Substitutions in a minibinder against the nickel-type superoxide dismutase maturation protease

The target is the nickel-type superoxide dismutase maturation protease from Actinomycetes.

Target sequence: MGATGDSAAPELRGPLVTVLVTGPSMVPTLRHGDSVLVRTGGRAVRPGDVVVAVFRSRPDLLVVKRAVRPQDGGWWLRGDNDLVADDSRAYGVADVRGRVLVRYWPRPGRMRRRRI

Starting binder sequence: DLEKIFKKAVKELKKIFKGAIKELKKNGDFDYDDLLKKLKKFSKEIIKLLEKEAKKKGVKLADLIKLLNNVFTEKGSDDDFQIIGYEDQ

Structure prediction before any mutation:
Amino acid sequence: MGATGDSAAPELRGPLVTVLVTGPSMVPTLRHGDSVLVRTGGRAVRPGDVVVAVFRSRPDLLVVKRAVRPQDGGWWLRGDNDLVADDSRAYGVADVRGRVLVRYWPRPGRMRRRRI
Amino acid sequence: DLEKIFKKAVKELKKIFKGAIKELKKNGDFDYDDLLKKLKKFSKEIIKLLEKEAKKKGVKLADLIKLLNNVFTEKGSDDDFQIIGYEDQ
């Protein structure tokens, strides 16, 4: 039975969307169970922004990573956790869907800047 | 009780986000500091309520926080904004 439909990542609708973070890739900036507020649109992405994106090689997964540099019309991304390489090092270029503005639950705070 | 806490949390969060969306539509942007201040006040208030409930019922605060995350994804979205619970791979 073809009960499963499209395996595409969800579309982000509207100017503000929230995303639940799971997994360790953005530790210590974001931890499993943090919810973040995401802006779709507005200013262009810059190096150092934390973004919600989809790797072109993994089009069914919405991820949260840090933008490193533009590449091939998209972005090379990296997780903040040095112990985890589940980012562009493994998956290549991603297409950004929005910028993470703040984490709001359960521990509200700003996205700390990181040198990249 | 827990249901009342969850309903309060959803209502307050929707109010905060609808206010931010209204400001964004009117001005093309919003005051980040003001938004974060409201979210910090919201989180602190709801966590205090959940801490009391967790102690009363003998359950872990972390489990109640996780349950509220699920409530946000089920009940928090409406026509004006979207709440997505999605896993980071």

Nothing here is measured experimentally; all structures and binding effects are computational predictions.

Step 1. Binder Ile83, in the binder's strand, rests against target Thr18. What happens with the substitution Ile83 to Ser?

Result: The variant outperforms the start in silico and becomes the running best. Ser83 hydrogen bonds to Thr18, suggesting that a small hydroxyl suits this polar partner better than a hydrocarbon does, although hydrogen bonds elsewhere also rearrange.

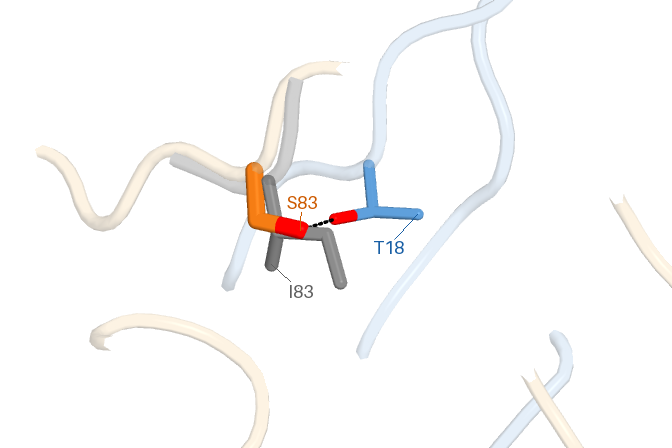
Ile83 to Ser beside target Thr18, with the old side chain gray, the new one orange and target residues blue. Each close-up shows one of several predicted models, with close polar atoms joined by dashes; only those that persist from model to model count as bonds in the text.

Step 2. Binder Tyr32 touches target Leu101 and Val102, binder Asn69 hydrogen bonds to target Gly33 and Ser35, and binder Gln82 bonds to the target backbone at Glu11, Arg13 and Thr18. How do Tyr32 to Ile, Asn69 to His and Gln82 to Glu fare together?

Result: Predicted binding is about the same, and the running best stays. Ile32 retains Leu101, His69 retains Ser35 and reaches target Leu20, and Glu82 keeps only its backbone pairing with Thr18. The lost contacts may be minor, or the effects may offset one another.

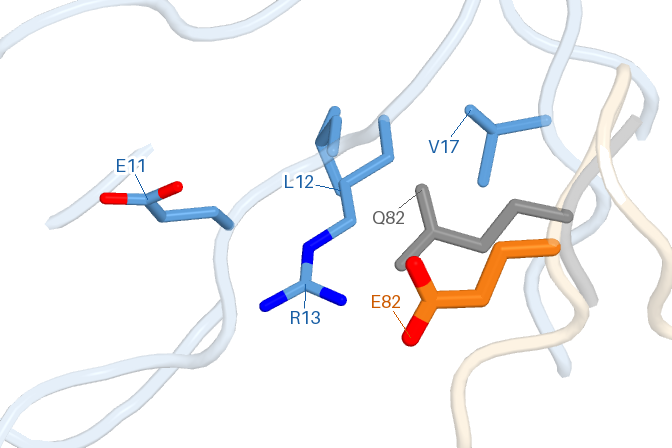
Gln82 to Glu, with target Glu11, Leu12, Arg13 and Val17.

Step 3. Leu13, in the binder's first helix, leans on target Tyr104. What does Leu13 to Ala do?

Result: The modelled interaction is essentially unchanged, and the substitution is set aside. Ala13 has no lasting target contact. Other binder residues around Tyr104 probably cover the ring well enough without it.

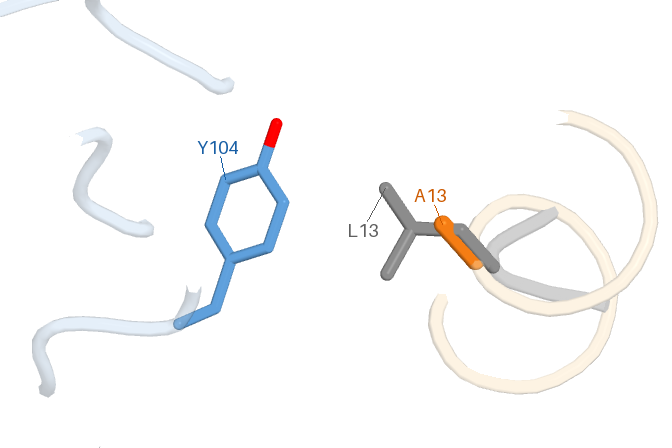
Leu13 to Ala, with target Tyr104.

Step 4. Asp80, in a binder loop, grazes target Gly14, Pro15 and Leu16. How does Asp80 to Leu compare with the running best?

Result: The two are about level in silico, so Asp80 stays. Leu80 only brushes Leu16 and likely buries too little surface to matter, even though nearby binder residues pick up contacts with target Leu12 and Val63.

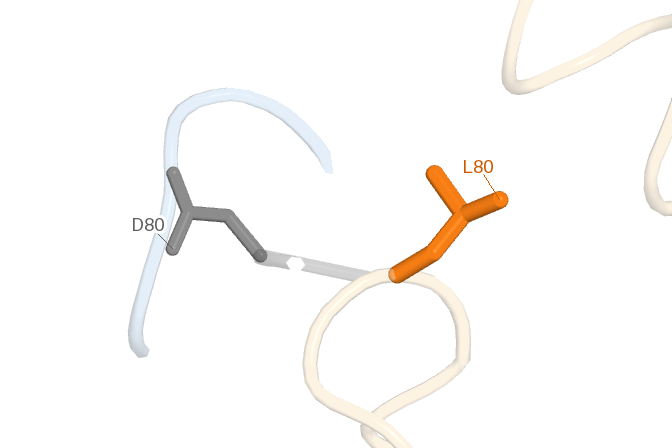
Asp80 to Leu, with the old binder overlaid on the new pose and no target residue near enough to draw.

Step 5. Binder Phe30 touches target Leu101, binder Ile65 lies against target Trp105 and Pro106, and binder Gln89 hydrogen bonds to target Ser25, Arg58 and Lys65. What follows from Phe30 to Pro, Ile65 to Ser and Gln89 to Asn?

Result: The variant is predicted to bind far more weakly and is dropped. Pro30 loses hold of the target, Ser65 keeps just a hydrogen bond to Trp105, and Asn89 makes only glancing contacts. The pose shifts, and binder Phe17 leaves target Thr18, Leu37 and Tyr104. Removing two hydrophobic supports is a plausible cause, but no single substitution can be blamed.

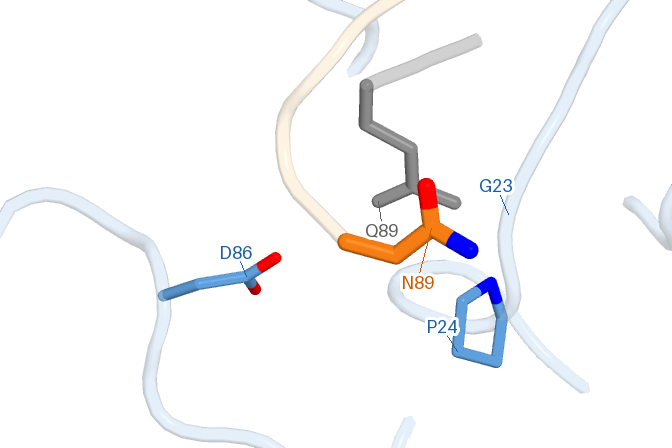
Gln89 to Asn, with target Gly23, Pro24 and Asp86 and the old binder overlaid on the new pose.

Step 6. Thr73, in the binder's third helix, skims target Leu20, while binder Gln89 has its bonds to target Ser25, Arg58 and Lys65. What is the effect of Thr73 to Gly with Gln89 to Arg?

Result: Computed binding hardly moves, and neither is kept. Gly73 has no steady partner and Arg89 only faint contacts. Binder Asp88 takes over Ser25 and forms a salt bridge with Lys65, which may compensate.

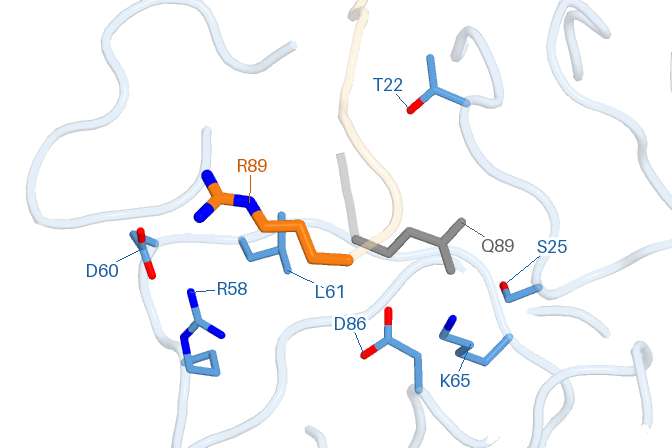
Gln89 to Arg, with target residues including Ser25, Arg58, Leu61, Lys65 and Asp86.

Step 7. Binder Asn69, in the third helix, bonds to target Gly33 and Ser35 and touches Trp105. Binder Glu87, in the tail after the strand, makes a backbone hydrogen bond to target Thr22. What do Asn69 to Ala and Glu87 to Ile bring?

Result: The modelled interaction gets stronger, and both enter the running best. Ile87 settles against target Val19, Val52, Leu62, Val63 and Val64, and its backbone pairs with target Leu20 and Thr22. Binder Gly85 also pairs with Leu20, while Ala69 keeps only light contacts. Covering a hydrophobic patch that would suit glutamate poorly is the likely benefit, though the substitutions are not tested separately.

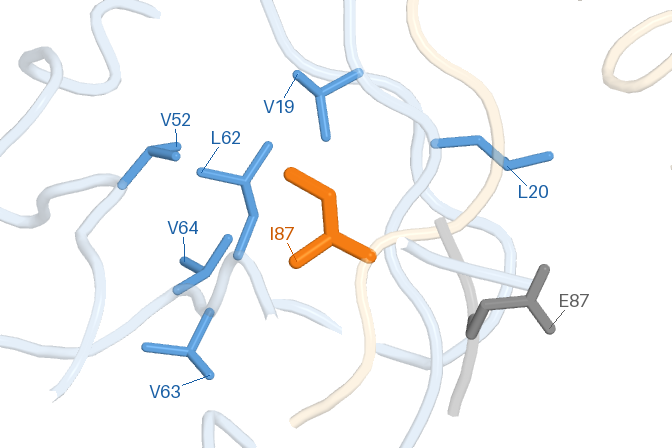
Glu87 to Ile, with target Val19, Leu20, Val52, Leu62, Val63 and Val64 and the old binder overlaid on the new pose.

Step 8. Ala20, in the binder's first helix, is just within reach of target Leu16. What comes of Ala20 to Tyr?

Result: There is no appreciable change in silico, and Ala20 remains. Tyr20 finds no stable target contact, so its ring apparently adds bulk without adding interface.

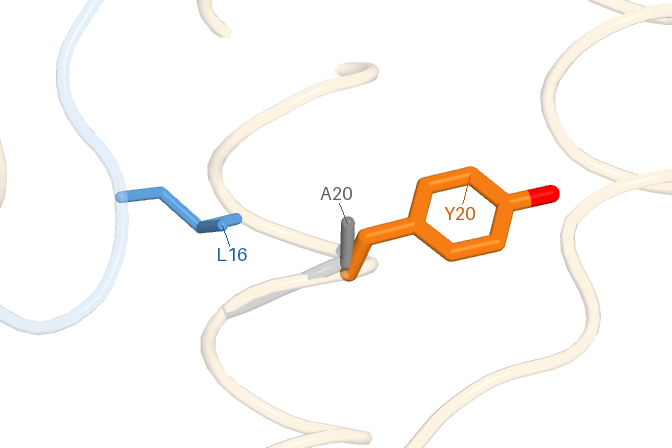
Ala20 to Tyr, with target Leu16.

Step 9. Tyr86, in the binder's tail, touches target Met1, Leu20 and Thr22. How does Tyr86 to Arg fare?

Result: It is predicted to bind about as tightly as the running best, which stands. Arg86 gives up Met1 but still lies along Leu20 and Thr22. Arginine's long hydrocarbon stem may serve as well as a ring here.

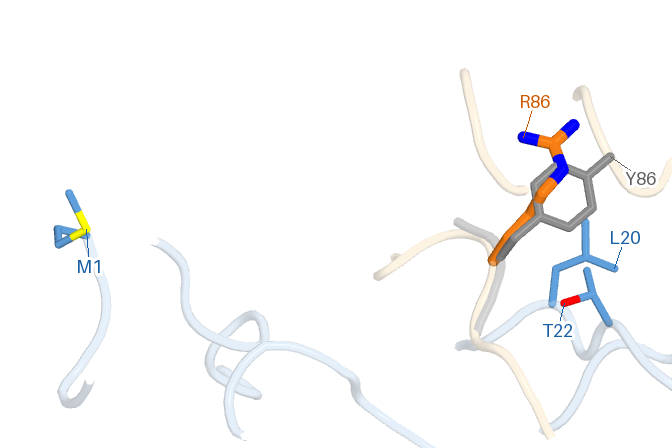
Tyr86 to Arg, with target Met1, Leu20 and Thr22.

Step 10. Binder Ala69 sits loosely near target Leu20 and Gly33. In the binder's strand, Gln82 touches target Val17 and bonds to Glu11, Arg13 and Thr18, while Gly85 pairs with target Leu20. What happens with Ala69 to Lys, Gln82 to Ile and Gly85 to Ala?

Result: This combination underperforms in silico and is discarded. Lys69 contacts Leu20 and Gly33, and Ala85 keeps its pairing, but Ile82 loses the hydrogen bonds. Binder Ser83 also loses its bond to Thr18, and binder Ile84 its backbone bonds to Thr18 and Leu20. A loosened strand probably explains the decline, though which substitution loosens it is unresolved.

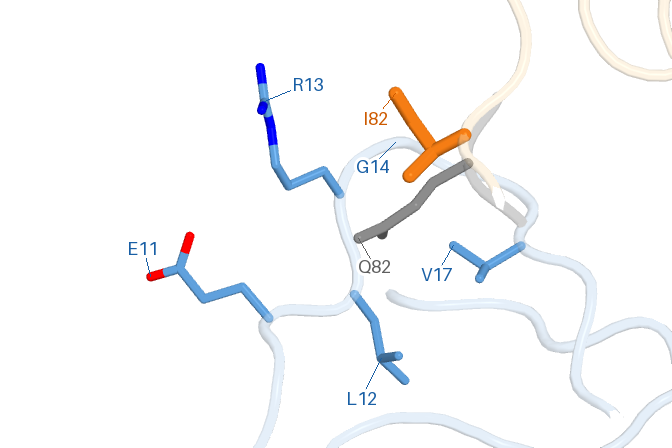
Gln82 to Ile, with target Glu11, Leu12, Arg13, Gly14 and Val17.

Step 11. Binder Tyr32 touches target Leu101, binder Phe81 grazes target Leu16, and binder Tyr86 meets target Met1, Leu20 and Thr22. What is the effect of Tyr32 to Gln, Phe81 to Leu and Tyr86 to Leu?

Result: The variant is predicted to bind more tightly and becomes the running best. Gln32 retains Leu101, and Leu81 stays peripheral. Leu86 now occupies the patch of target Val19, Leu62, Val63 and Val64 and pairs with the Leu20 backbone, while binder Ile87 moves to target Leu61. Binder Phe72 also gains target Tyr104. The rearranged tail may fit better, but the credit belongs to the three substitutions as a group.

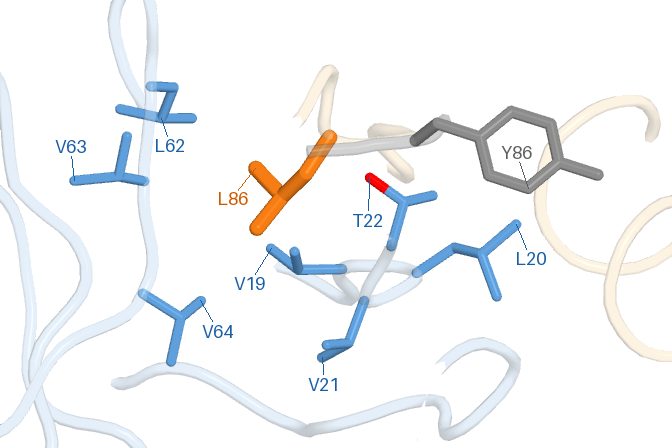
Tyr86 to Leu, with target Val19 through Thr22 and Leu62 through Val64.

Step 12. Leu39, in the binder's second helix, lies against target Tyr104 and Pro108. What does Leu39 to Arg do?

Result: The modelled interaction gets much weaker, so Leu39 stays. Arg39 touches the same two residues, but binder Ser43 loses its hydrogen bond to the target Pro106 backbone, and binder Phe72 loses target Trp105. A charged group is probably costly to bury against these rings, and its length may disturb the neighboring fit.

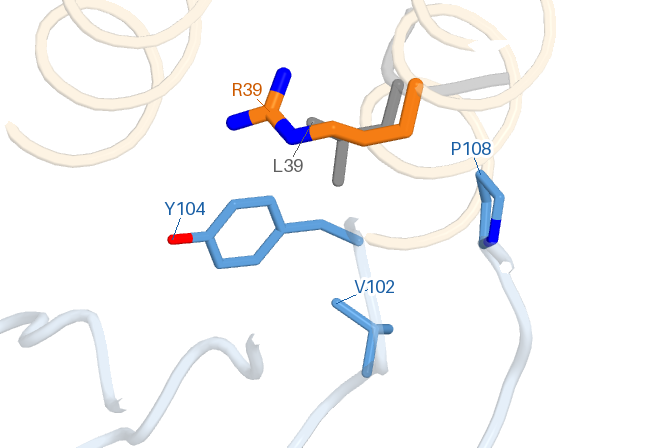
Leu39 to Arg, with target Val102, Tyr104 and Pro108.

Step 13. Asp33, in the same binder helix, forms a salt bridge with target Arg110. What follows from Asp33 to Gln?

Result: Predicted binding holds roughly steady, and the running best is unchanged. Gln33 merely brushes Arg110. The bridge seems to contribute little, as is common when water competes for both charges.

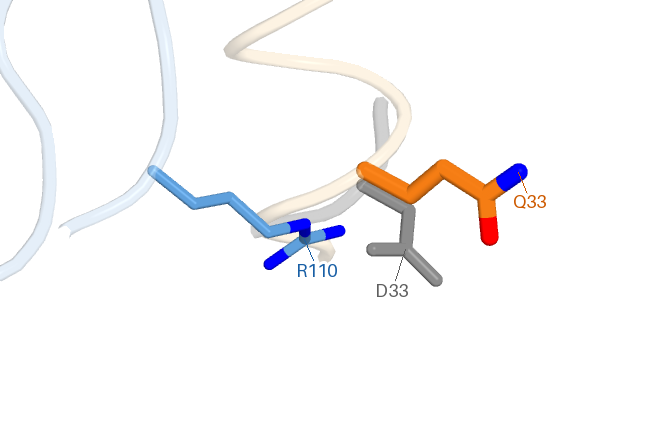
Asp33 to Gln, with target Arg110.

Step 14. Leu49 and Leu67, in the binder's second and third helices, have no regular target partners, while binder Leu86 covers the patch around target Val19. How do Leu49 to Glu, Leu67 to Ile and Leu86 to Tyr fare?

Result: The variant roughly ties the running best in silico and is not adopted. Glu49 and Ile67 stay off the interface, and Tyr86 leaves the patch to lie against target Leu20 and Thr22. The contacts do not explain the tie, which cautions against crediting Leu86 alone for step 11.

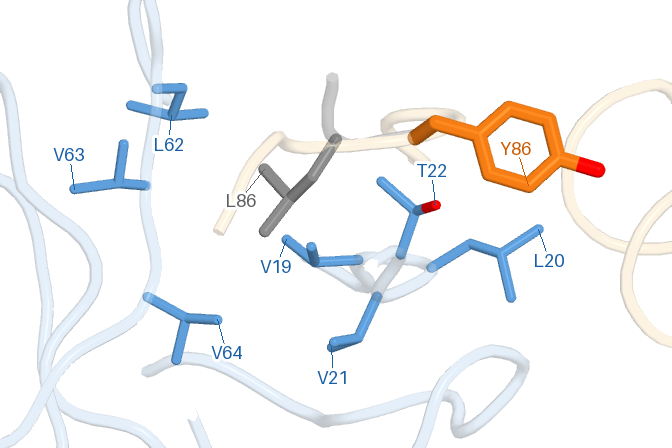
Leu86 to Tyr, with target Val19 through Thr22 and Leu62 through Val64.

Step 15. Gln89, the binder's terminal residue, now only skims target Asp86. What comes of Gln89 to Asp?

Result: The modelled interaction is about as strong as before, and Gln89 remains. Asp89 lies loosely near target Arg58, Leu61 and Asp86, probably too little engaged for its charge to count.

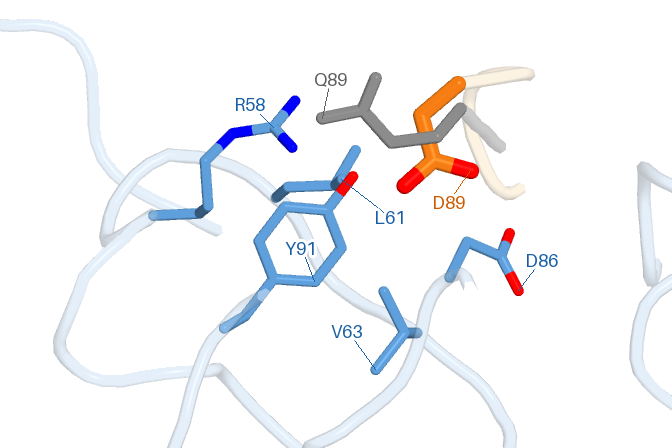
Gln89 to Asp, with target Arg58, Leu61, Val63, Asp86 and Tyr91.

Step 16. Phe72, in the binder's third helix, rests on target Tyr104 and Trp105, and binder Gln89 grazes target Asp86. What happens with Phe72 to Tyr and Gln89 to Asn?

Result: The pair makes little difference in silico and is not kept. Tyr72 trades both rings for target Thr18, perhaps an even exchange, and Asn89 stays marginal. Its tolerance here hints that the other substitutions drive the loss in step 5, although the tail now sits differently.

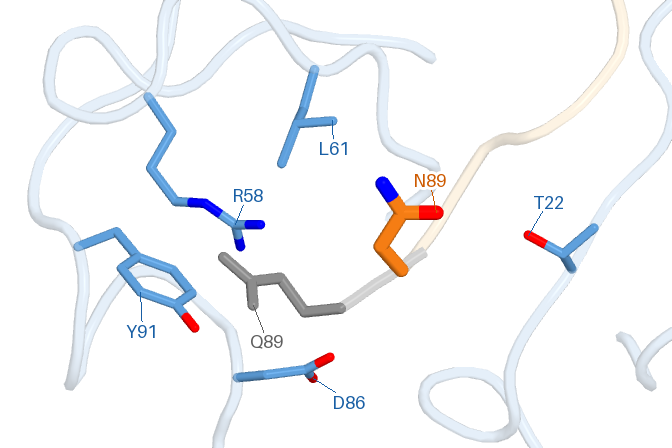
Gln89 to Asn, with target Thr22, Arg58, Leu61, Asp86 and Tyr91.

Step 17. Binder Phe17 touches target Thr18, Leu37 and Tyr104; binder Leu36 touches target Val102, Pro108 and Gly109; and binder Ile46 touches target Trp105. What do Phe17 to Ile, Leu36 to Tyr and Ile46 to Met bring?

Result: Predicted affinity is similar, so the running best stands. Ile17 contacts target Leu16 and Leu37, Tyr36 adds target Arg110 and a hydrogen bond to the Gly109 backbone, and Met46 retains Trp105. These helical positions appear to accept other sizeable, mostly nonpolar side chains, at least in combination.

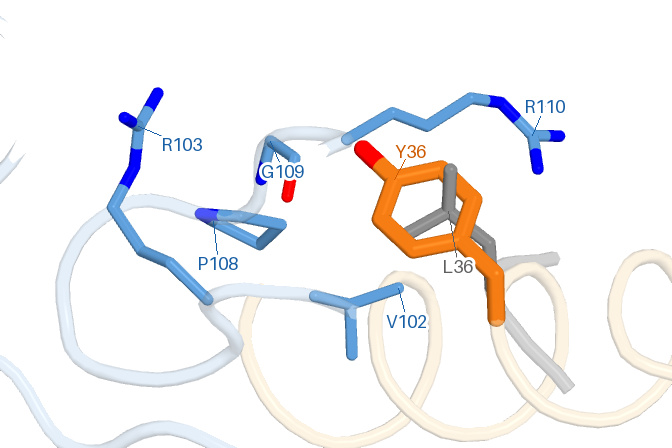
Leu36 to Tyr, with target Val102, Arg103, Pro108, Gly109 and Arg110.

Step 18. Binder Phe72 lies against target Tyr104 and Trp105. How does Phe72 to His compare?

Result: Computed binding is much the same, and Phe72 is retained. His72 leaves Trp105 but touches target Thr18 and hydrogen bonds to Tyr104, which may make up for the smaller ring.

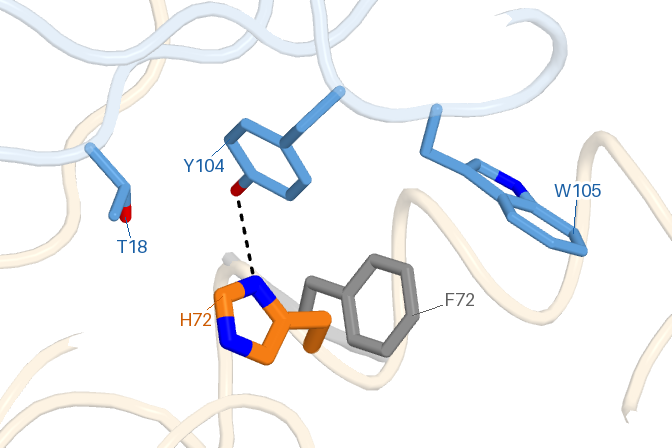
Phe72 to His, with target Thr18, Tyr104 and Trp105.

The best design overall comes from step 11 and is predicted to bind far more tightly than the start. It carries Tyr32 to Gln, Asn69 to Ala, Phe81 to Leu, Ile83 to Ser, Tyr86 to Leu and Glu87 to Ile.

Final binder sequence: DLEKIFKKAVKELKKIFKGAIKELKKNGDFDQDDLLKKLKKFSKEIIKLLEKEAKKKGVKLADLIKLLANVFTEKGSDDDLQSIGLIDQ

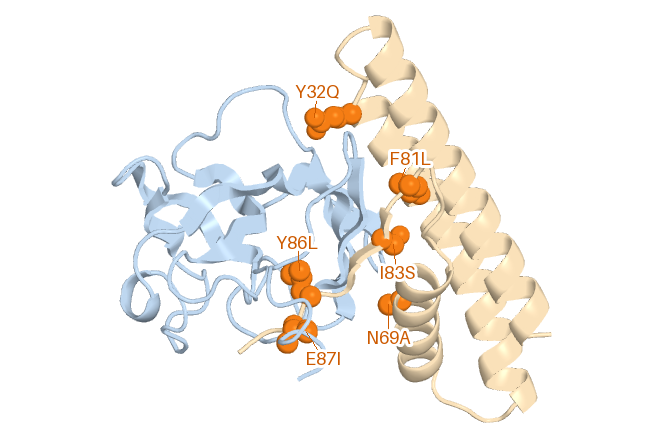
The whole final complex, with the target pale blue, the binder pale orange and side chains that differ from the start as orange spheres.

The predictions favor a binder that holds this target in two regions. In one, the helices surround target Tyr104, Trp105 and their neighbors from Leu101 to Pro108 with hydrophobic side chains, including binder positions 17, 30, 36, 39, 46 and 65, while binder Ser43 bonds to the target backbone. The clearest preference is for leucine over arginine at 39. Position 72 accepts several aromatic rings.

In the other, the binder's strand and tail pair with the backbone of target Thr18 and Leu20. The models favor a small hydroxyl at binder position 83, the only gain traced to a single substitution. Grouped substitutions also point toward a polar residue at 82 and a branched hydrophobic one at 86 or 87, facing target Val19 and Leu62 through Val64.

Binder positions 13, 20, 33, 80 and 89 appear tolerant of the substitutions tried. The predictions argue against putting arginine's charge at 39, removing the large hydrophobic side chains at 30 and 65 together, and making changes that undo the strand's backbone pairing.